Designing a minibinder against an FeS-binding protein from Nitrospirota

Target sequence: MRRKVYLTFPRHLIQKSLIYQVGHQFEVVTNIRCASVTEDLGLVGLEFEGEPSEIKAALNFLEAEGVKVEPVVMDVVE

Starting binder sequence: SPELAIDVIRYYLKYFEKNARKKLEKLIKEAEKNPAALEEIAEALEEIARNGGKLIIDPNMSPEEIYQFLKFIAIMVRGLVNQ

Here is the predicted structure of the unmutated complex.
């Protein structure tokens, strides 16, 4: 499954290598599609490839660390 | 930690064009021997970002997208080096 999200990092979380950690803690492949950096925030378009349960776990991890997660592709399951 | 910083930088090498990747790999080998050399990697990334270095991952990336990507990586690496 491929799933794209927008991640919004508070500046201090950029320095924690969270995308690297996701790629090593979960059975997912990550591909950064775009980035935009201001003084206060980092916005990253991130594409995941992996099993839906692994992608969900990775997104939950990022949210727990304080990253804002916004899906780009809506789920087809209600 | 210096080991984490090296692994993170290595994880991101896939986004760099061949010449930049080769230069970064050389600096990584130096940093494996002497963690103080991580400063040179952080400086190299900041310089690449300032001068509009090239990424060869997506032929559709605009120069502005490349700059923003490099800036994101440079900020992250600088943070890891300074911890």
């Amino acid at each position: 499954m491929r799933r794209k999200v927008y991640l919004t990092f508070p500046r201090h979380l950029i320095q924690k290598s969270l995308i690297y950690q996701v790629g090593h803690q979960f059975e997912v492949v990550t591909n950064i599609r775009c980035a935009s950096v201001t003084e206060d925030l980092g916005l990253v378009g991130l594409e995941f490839e992996g099993e839906p349960s692994e992608i969900k776990a990775a997104l939950n991890f990022l949210e727990a660390e304080g990253v804002k997660v916004e899906p780009v592709v809506m789920d087809v399951v209600e | 930690s210096p080991e984490l910083a090296i692994d993170v930088i290595r994880y991101y090498l896939k986004y760099f064009e061949k010449n930049a990747r080769k230069k970064l790999e050389k600096l990584i080998k130096e940093a494996e021997k002497n963690p103080a050399a991580l400063e040179e990697i952080a400086e190299a990334l900041e310089e690449i970002a300032r001068n509009g270095g090239k990424l060869i991952i997506d032929p559709n990336m605009s120069p502005e997208e490349i700059y923003q990507f490099l800036k994101f990586i440079a900020i992250m690496v600088r943070g890891l080096v300074n911890q």

The target is an FeS-binding protein, or possibly one domain of it, from an unclassified Nitrospirota bacterium. The site combines helical residues (I14, I19, Y20, G23, H24), a loop (Q15 to S17) and strand residues (F9, V29 to V37, V44). The 83-residue binder meets it mainly with helices 1 and 4. All structures here are computer models, and the binding outcomes are predictions drawn from them, not measurements.

Each mutant is made from the baseline, the best design so far, and compared with it. All swaps are in the binder.

Y15→K + K23→R is predicted to be very damaging. In helix 1, Y15 lies against target I32 and hydrogen-bonds to its backbone, while K23 in helix 2 has no steady partner. The mutant cannot be placed reliably on the target. Losing the tyrosine is the likelier cause, since lysine replaces a rigid ring with a flexible, charged chain.

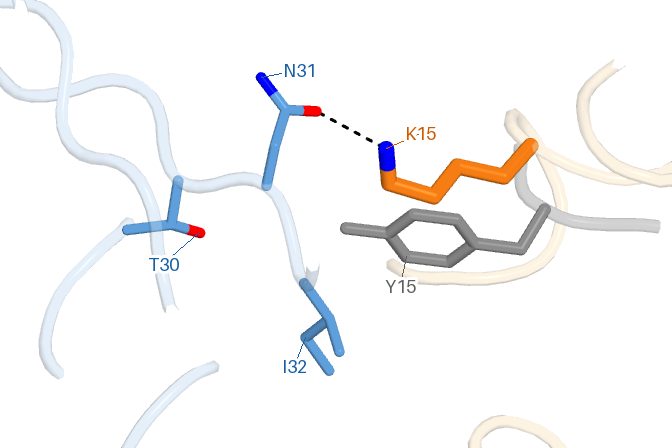
Y15→K beside target T30, N31 and I32, with the old side chain gray, the new one orange and target residues blue. The close-ups each come from a single predicted structure, whose polar contacts are dashed; the text counts only contacts that most of the models share.

D58→Q + Q68→K + L80→N is expected to hurt badly. In helix 4, Q68 rests on target S36 and bonds to the V37 backbone, and L80 grazes the target loop. The binder's loop residue D58 makes no steady contact. No dependable complex emerges, perhaps because lysine cannot reproduce the bonding of glutamine's amide.

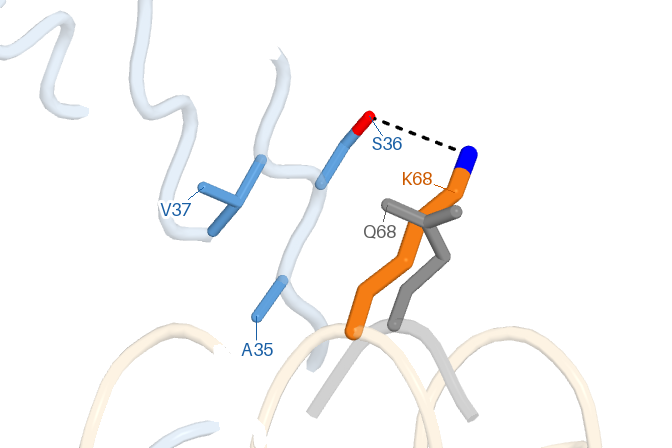
Q68→K near target A35, S36 and V37.

F69→L + F72→L gives a large predicted loss. Both lie in helix 4. L69 still touches target I32, but where F72 spans target I14, A35, V37 and V44, L72 reaches only V37. Leucine appears too small for this hydrophobic pocket.

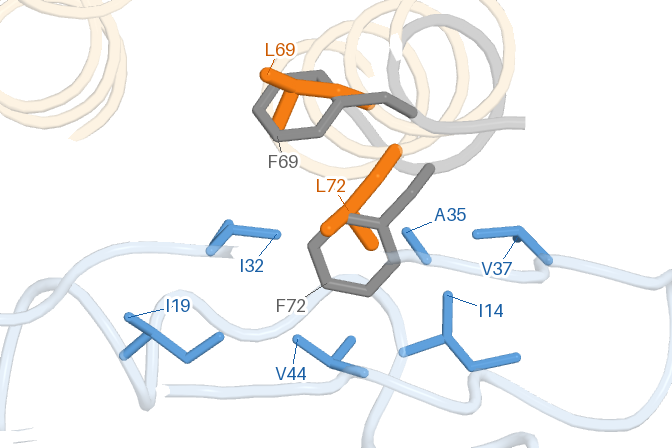
F69→L + F72→L among target I14, I19, I32, A35, V37 and V44.

Y11→H + L13→Q + M76→Q is predicted to be severely damaging. Y11 in helix 1 covers target I19, Y20 and H24 and hydrogen-bonds to T30. M76 in helix 4 touches target I14 and S17, while L13 has no steady partner. The mutant's position is uncertain. Histidine probably lacks tyrosine's reach and hydrophobic surface, though the other swaps may contribute.

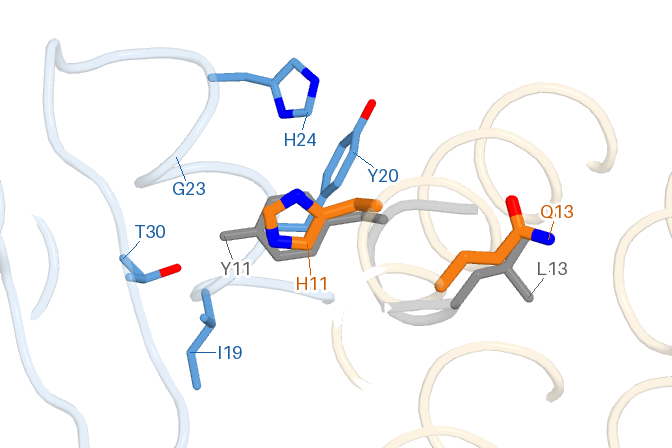
Y11→H + L13→Q, shown with target I19, Y20, G23, H24 and T30.

V8→W + M76→Y + G79→S is expected to hurt greatly. V8 in helix 1 sits against target S17 and Y20, M76 also meets S17, and G79 in helix 4 skims Q15. Modeling finds no convincing arrangement. Adding bulky rings on both helices may crowd this part of the target.

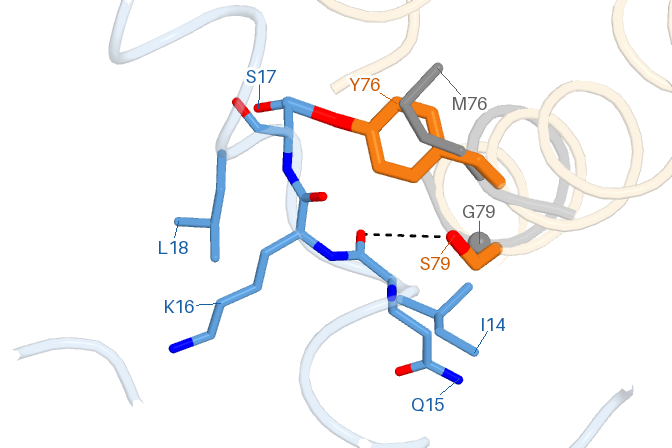
M76→Y + G79→S alongside target I14 to L18.

E65→Q + F69→I + M76→Q is predicted to be advantageous. All are in helix 4. E65 has no steady contact, whereas Q65 rests on target C34 and bonds to the A35 backbone. I69 keeps the contact with target I32 and adds C34. Q76 gives up target I14, keeps S17, and both touches K16 and bonds to its backbone.

Glutamine can donate hydrogen bonds that glutamate and methionine cannot, which may suit this exposed backbone, but no swap can be credited alone. M76→Q also appeared in an earlier losing mutant, so it is evidently tolerable in the right company. All three swaps enter the baseline.

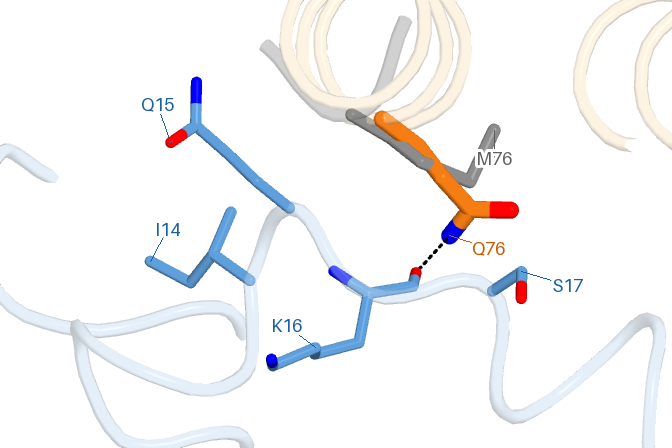
M76→Q beside target I14, Q15, K16 and S17.

F72→Y + G79→K + L80→F brings a large predicted loss. Y72 keeps most of the pocket contacts but loses target F9. K79 gains a hydrogen bond to target Q15, and F80 touches S17 as leucine does. Burying a hydroxyl among hydrophobic side chains may cost more than the new bond returns.

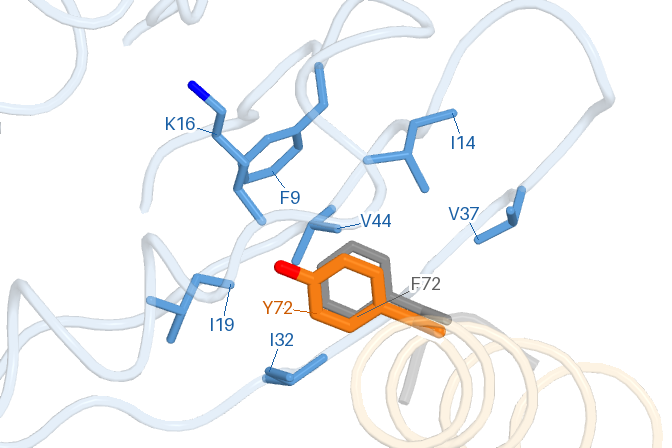
F72→Y among target F9, I14, K16, I19, I32, V37 and V44.

L4→P + Y12→D + L80→F is predicted to be highly damaging. In helix 1, L4 leans on target Y20, and Y12 now only brushes target I19 and I32. L80 meets target S17. No trustworthy complex forms in the model. Proline may distort the helix, and aspartate would bring a charge close to hydrophobic residues.

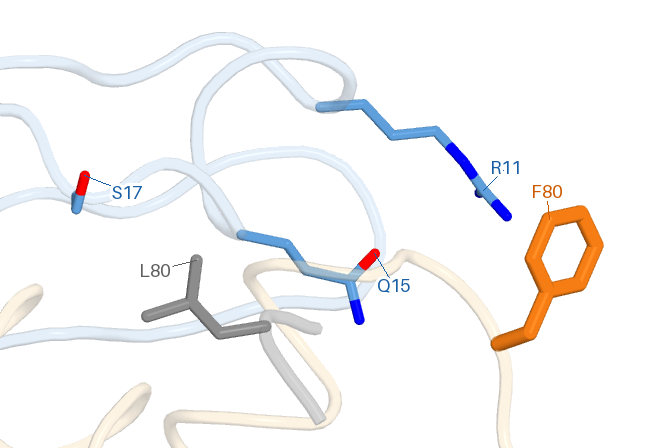
L80→F near target R11, Q15 and S17, with the mutant overlaid on the baseline's position.

L4→T + Y15→R + I57→V is expected to hurt substantially. T4 loses target Y20. R15 bonds to the target's T30 backbone but gives up tyrosine's contacts with N31 and I32, and binder K14 loses its own bond to T30. Loop position 57 stays peripheral. As with lysine, a long cation seems a poor substitute for Y15.

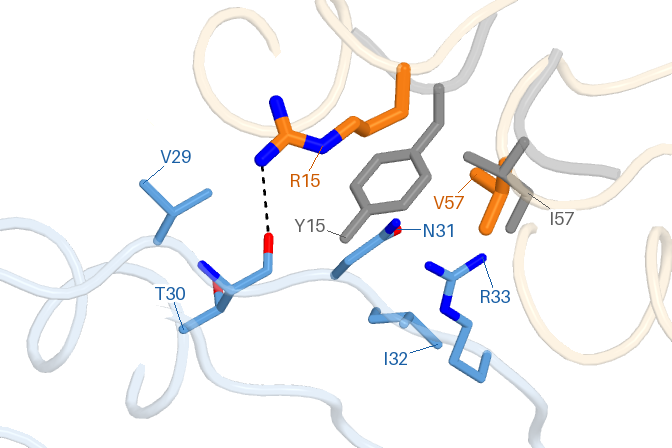
Y15→R + I57→V along target V29 to R33.

For K14→R + M61→Q + I69→M, the predicted loss is large. R14 in helix 1 preserves the bond to the target's T30 backbone, and loop position 61 still only grazes target R33. M69 keeps target I32 but loses C34, while binder Y11 and Y15 lose G23 and N31, respectively. These modest changes do not fully explain the drop.

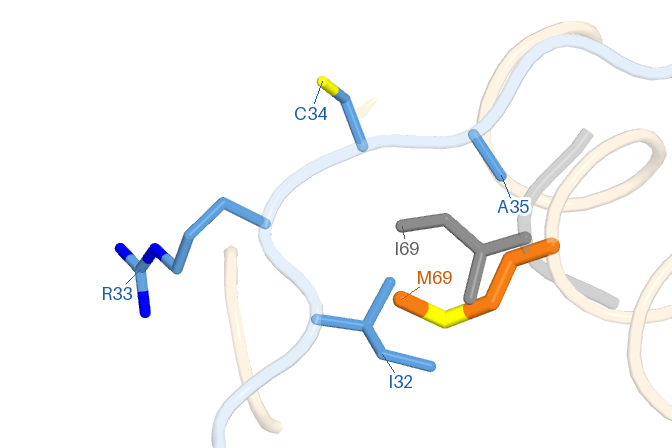
I69→M near target I32 to A35.

L4→E + Y11→Q + Q65→S is predicted to be very damaging. The swaps replace the leucine on target Y20, the tyrosine spanning the target helix and T30, and the glutamine bonded to target A35. The mutant has no reliable placement. Like histidine, glutamine at 11 probably cannot cover the surface that tyrosine does.

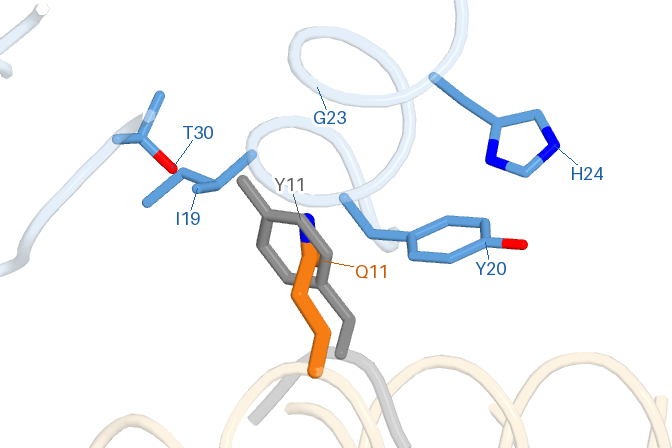
Y11→Q facing target I19, Y20, G23, H24 and T30.

I9→M + V77→F yields a predicted gain. Neither position 9 in helix 1 nor 77 in helix 4 contacts the target steadily, before or after, so the contacts offer no explanation. The new side chains might improve the binder's internal packing. Both join the baseline.

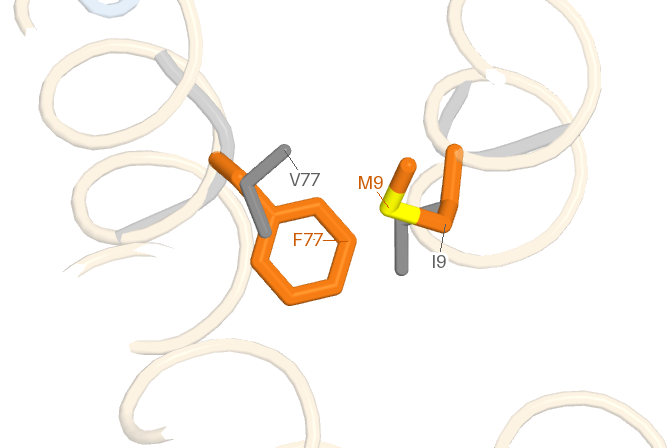
I9→M + V77→F, with no target residue near enough to be drawn.

Y15→F + I69→V + G79→N is expected to hurt considerably. F15 still touches target N31 but loses both the packing and the backbone bond at I32. V69 retains target I32 and C34, and N79 gains a bond to the target's Q15 backbone. The missing tyrosine hydroxyl is a plausible cause, suggesting that a ring alone is insufficient.

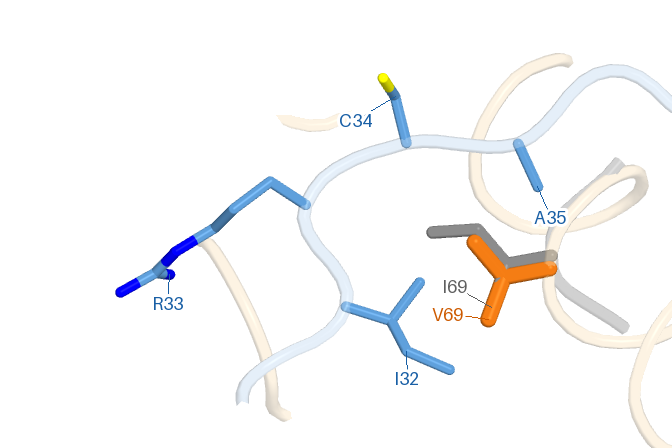
I69→V beside target I32 to A35.

V8→F + L13→Q produces a large predicted loss. V8 sits against target Y20, while L13 in helix 1 has no steady target contact. The model cannot settle on a complex. Phenylalanine, like tryptophan, may be too bulky at 8, but glutamine at 13 could also weaken the fold, and it too has appeared in a losing mutant.

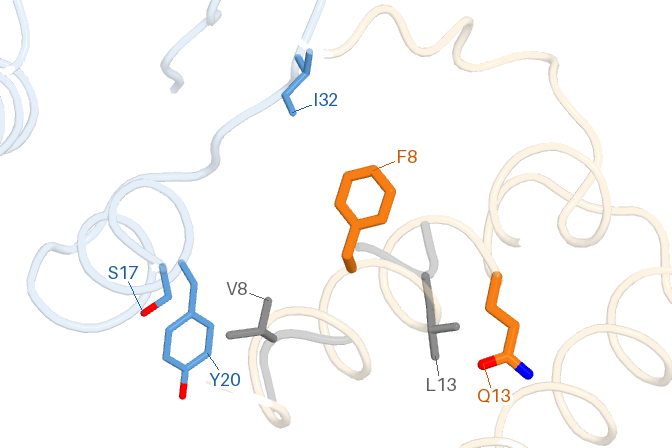
V8→F + L13→Q with target S17, Y20 and I32, the mutant superimposed on the baseline's position.

I69→L + K71→E is predicted to be damaging. L69 keeps target I32 but loses C34, and binder F72 slips off I32. In helix 4, E71 still touches target V37 but lacks lysine's bond to its backbone, probably because a carboxylate cannot donate to a carbonyl.

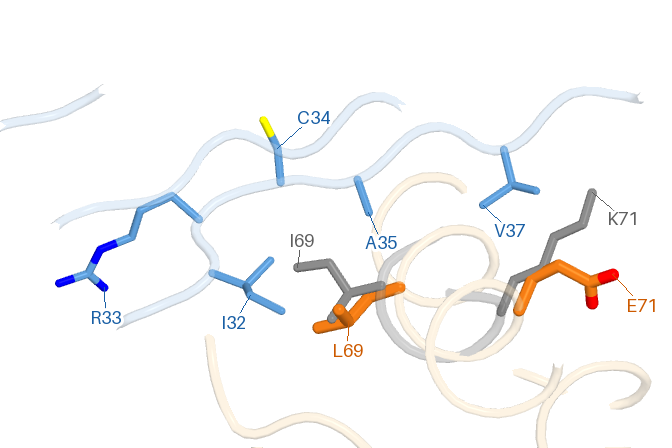
I69→L + K71→E along target I32 to A35 and V37.

L4→I + Y15→W + L80→S is expected to hurt severely. The original residues contact target Y20, N31 and I32, and S17, respectively, and the mutant finds no credible fit. Tryptophan is larger than tyrosine and lacks its hydroxyl, though the changes to the flanking leucines may also matter.

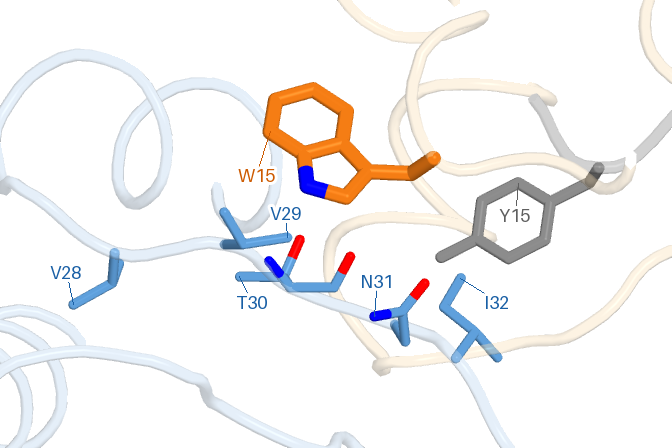
Y15→W near target V28 to I32, with the mutant laid over the baseline's position.

The best design carries I9→M + E65→Q + F69→I + M76→Q + V77→F. It is predicted to bind far better than the start, and its interface is modeled with confidence.

Final binder sequence: SPELAIDVMRYYLKYFEKNARKKLEKLIKEAEKNPAALEEIAEALEEIARNGGKLIIDPNMSPEQIYQILKFIAIQFRGLVNQ

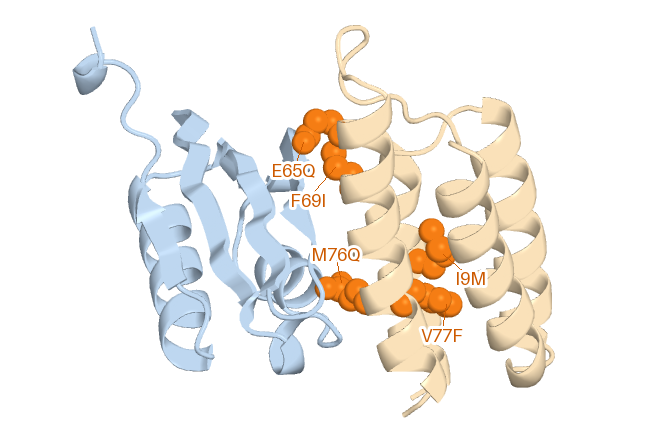
The final complex, with the target pale blue, the binder pale orange and the swapped side chains as orange spheres.

The predictions favor a hydrophobic center bordered by hydrogen bonds to the target backbone, although every mutant combines swaps, so single-position preferences remain inferences. Binder F72 fills the pocket formed by target F9, I14, I19, I32, V37 and V44. Y11 covers the target helix and bonds to T30, while Y15 packs and bonds at target I32. Isoleucine suits position 69, where only β-branched residues reach target C34. Binder L4, D7 and a compact V8 meet target Y20.

Around this center, the models favor binder K14 at the backbone of target T30, Q68 and K71 at that of V37, and Q76 at those of I14 and K16. Q65, M9 and F77 are worth keeping, though none has a steady target contact in the final model. The predictions argue against replacing either anchoring tyrosine, shrinking F72 or making it polar, putting a bulky ring at 8, and reversing the charge at 71. A new bond to target Q15 is not expected to compensate for disturbing the central aromatic residues.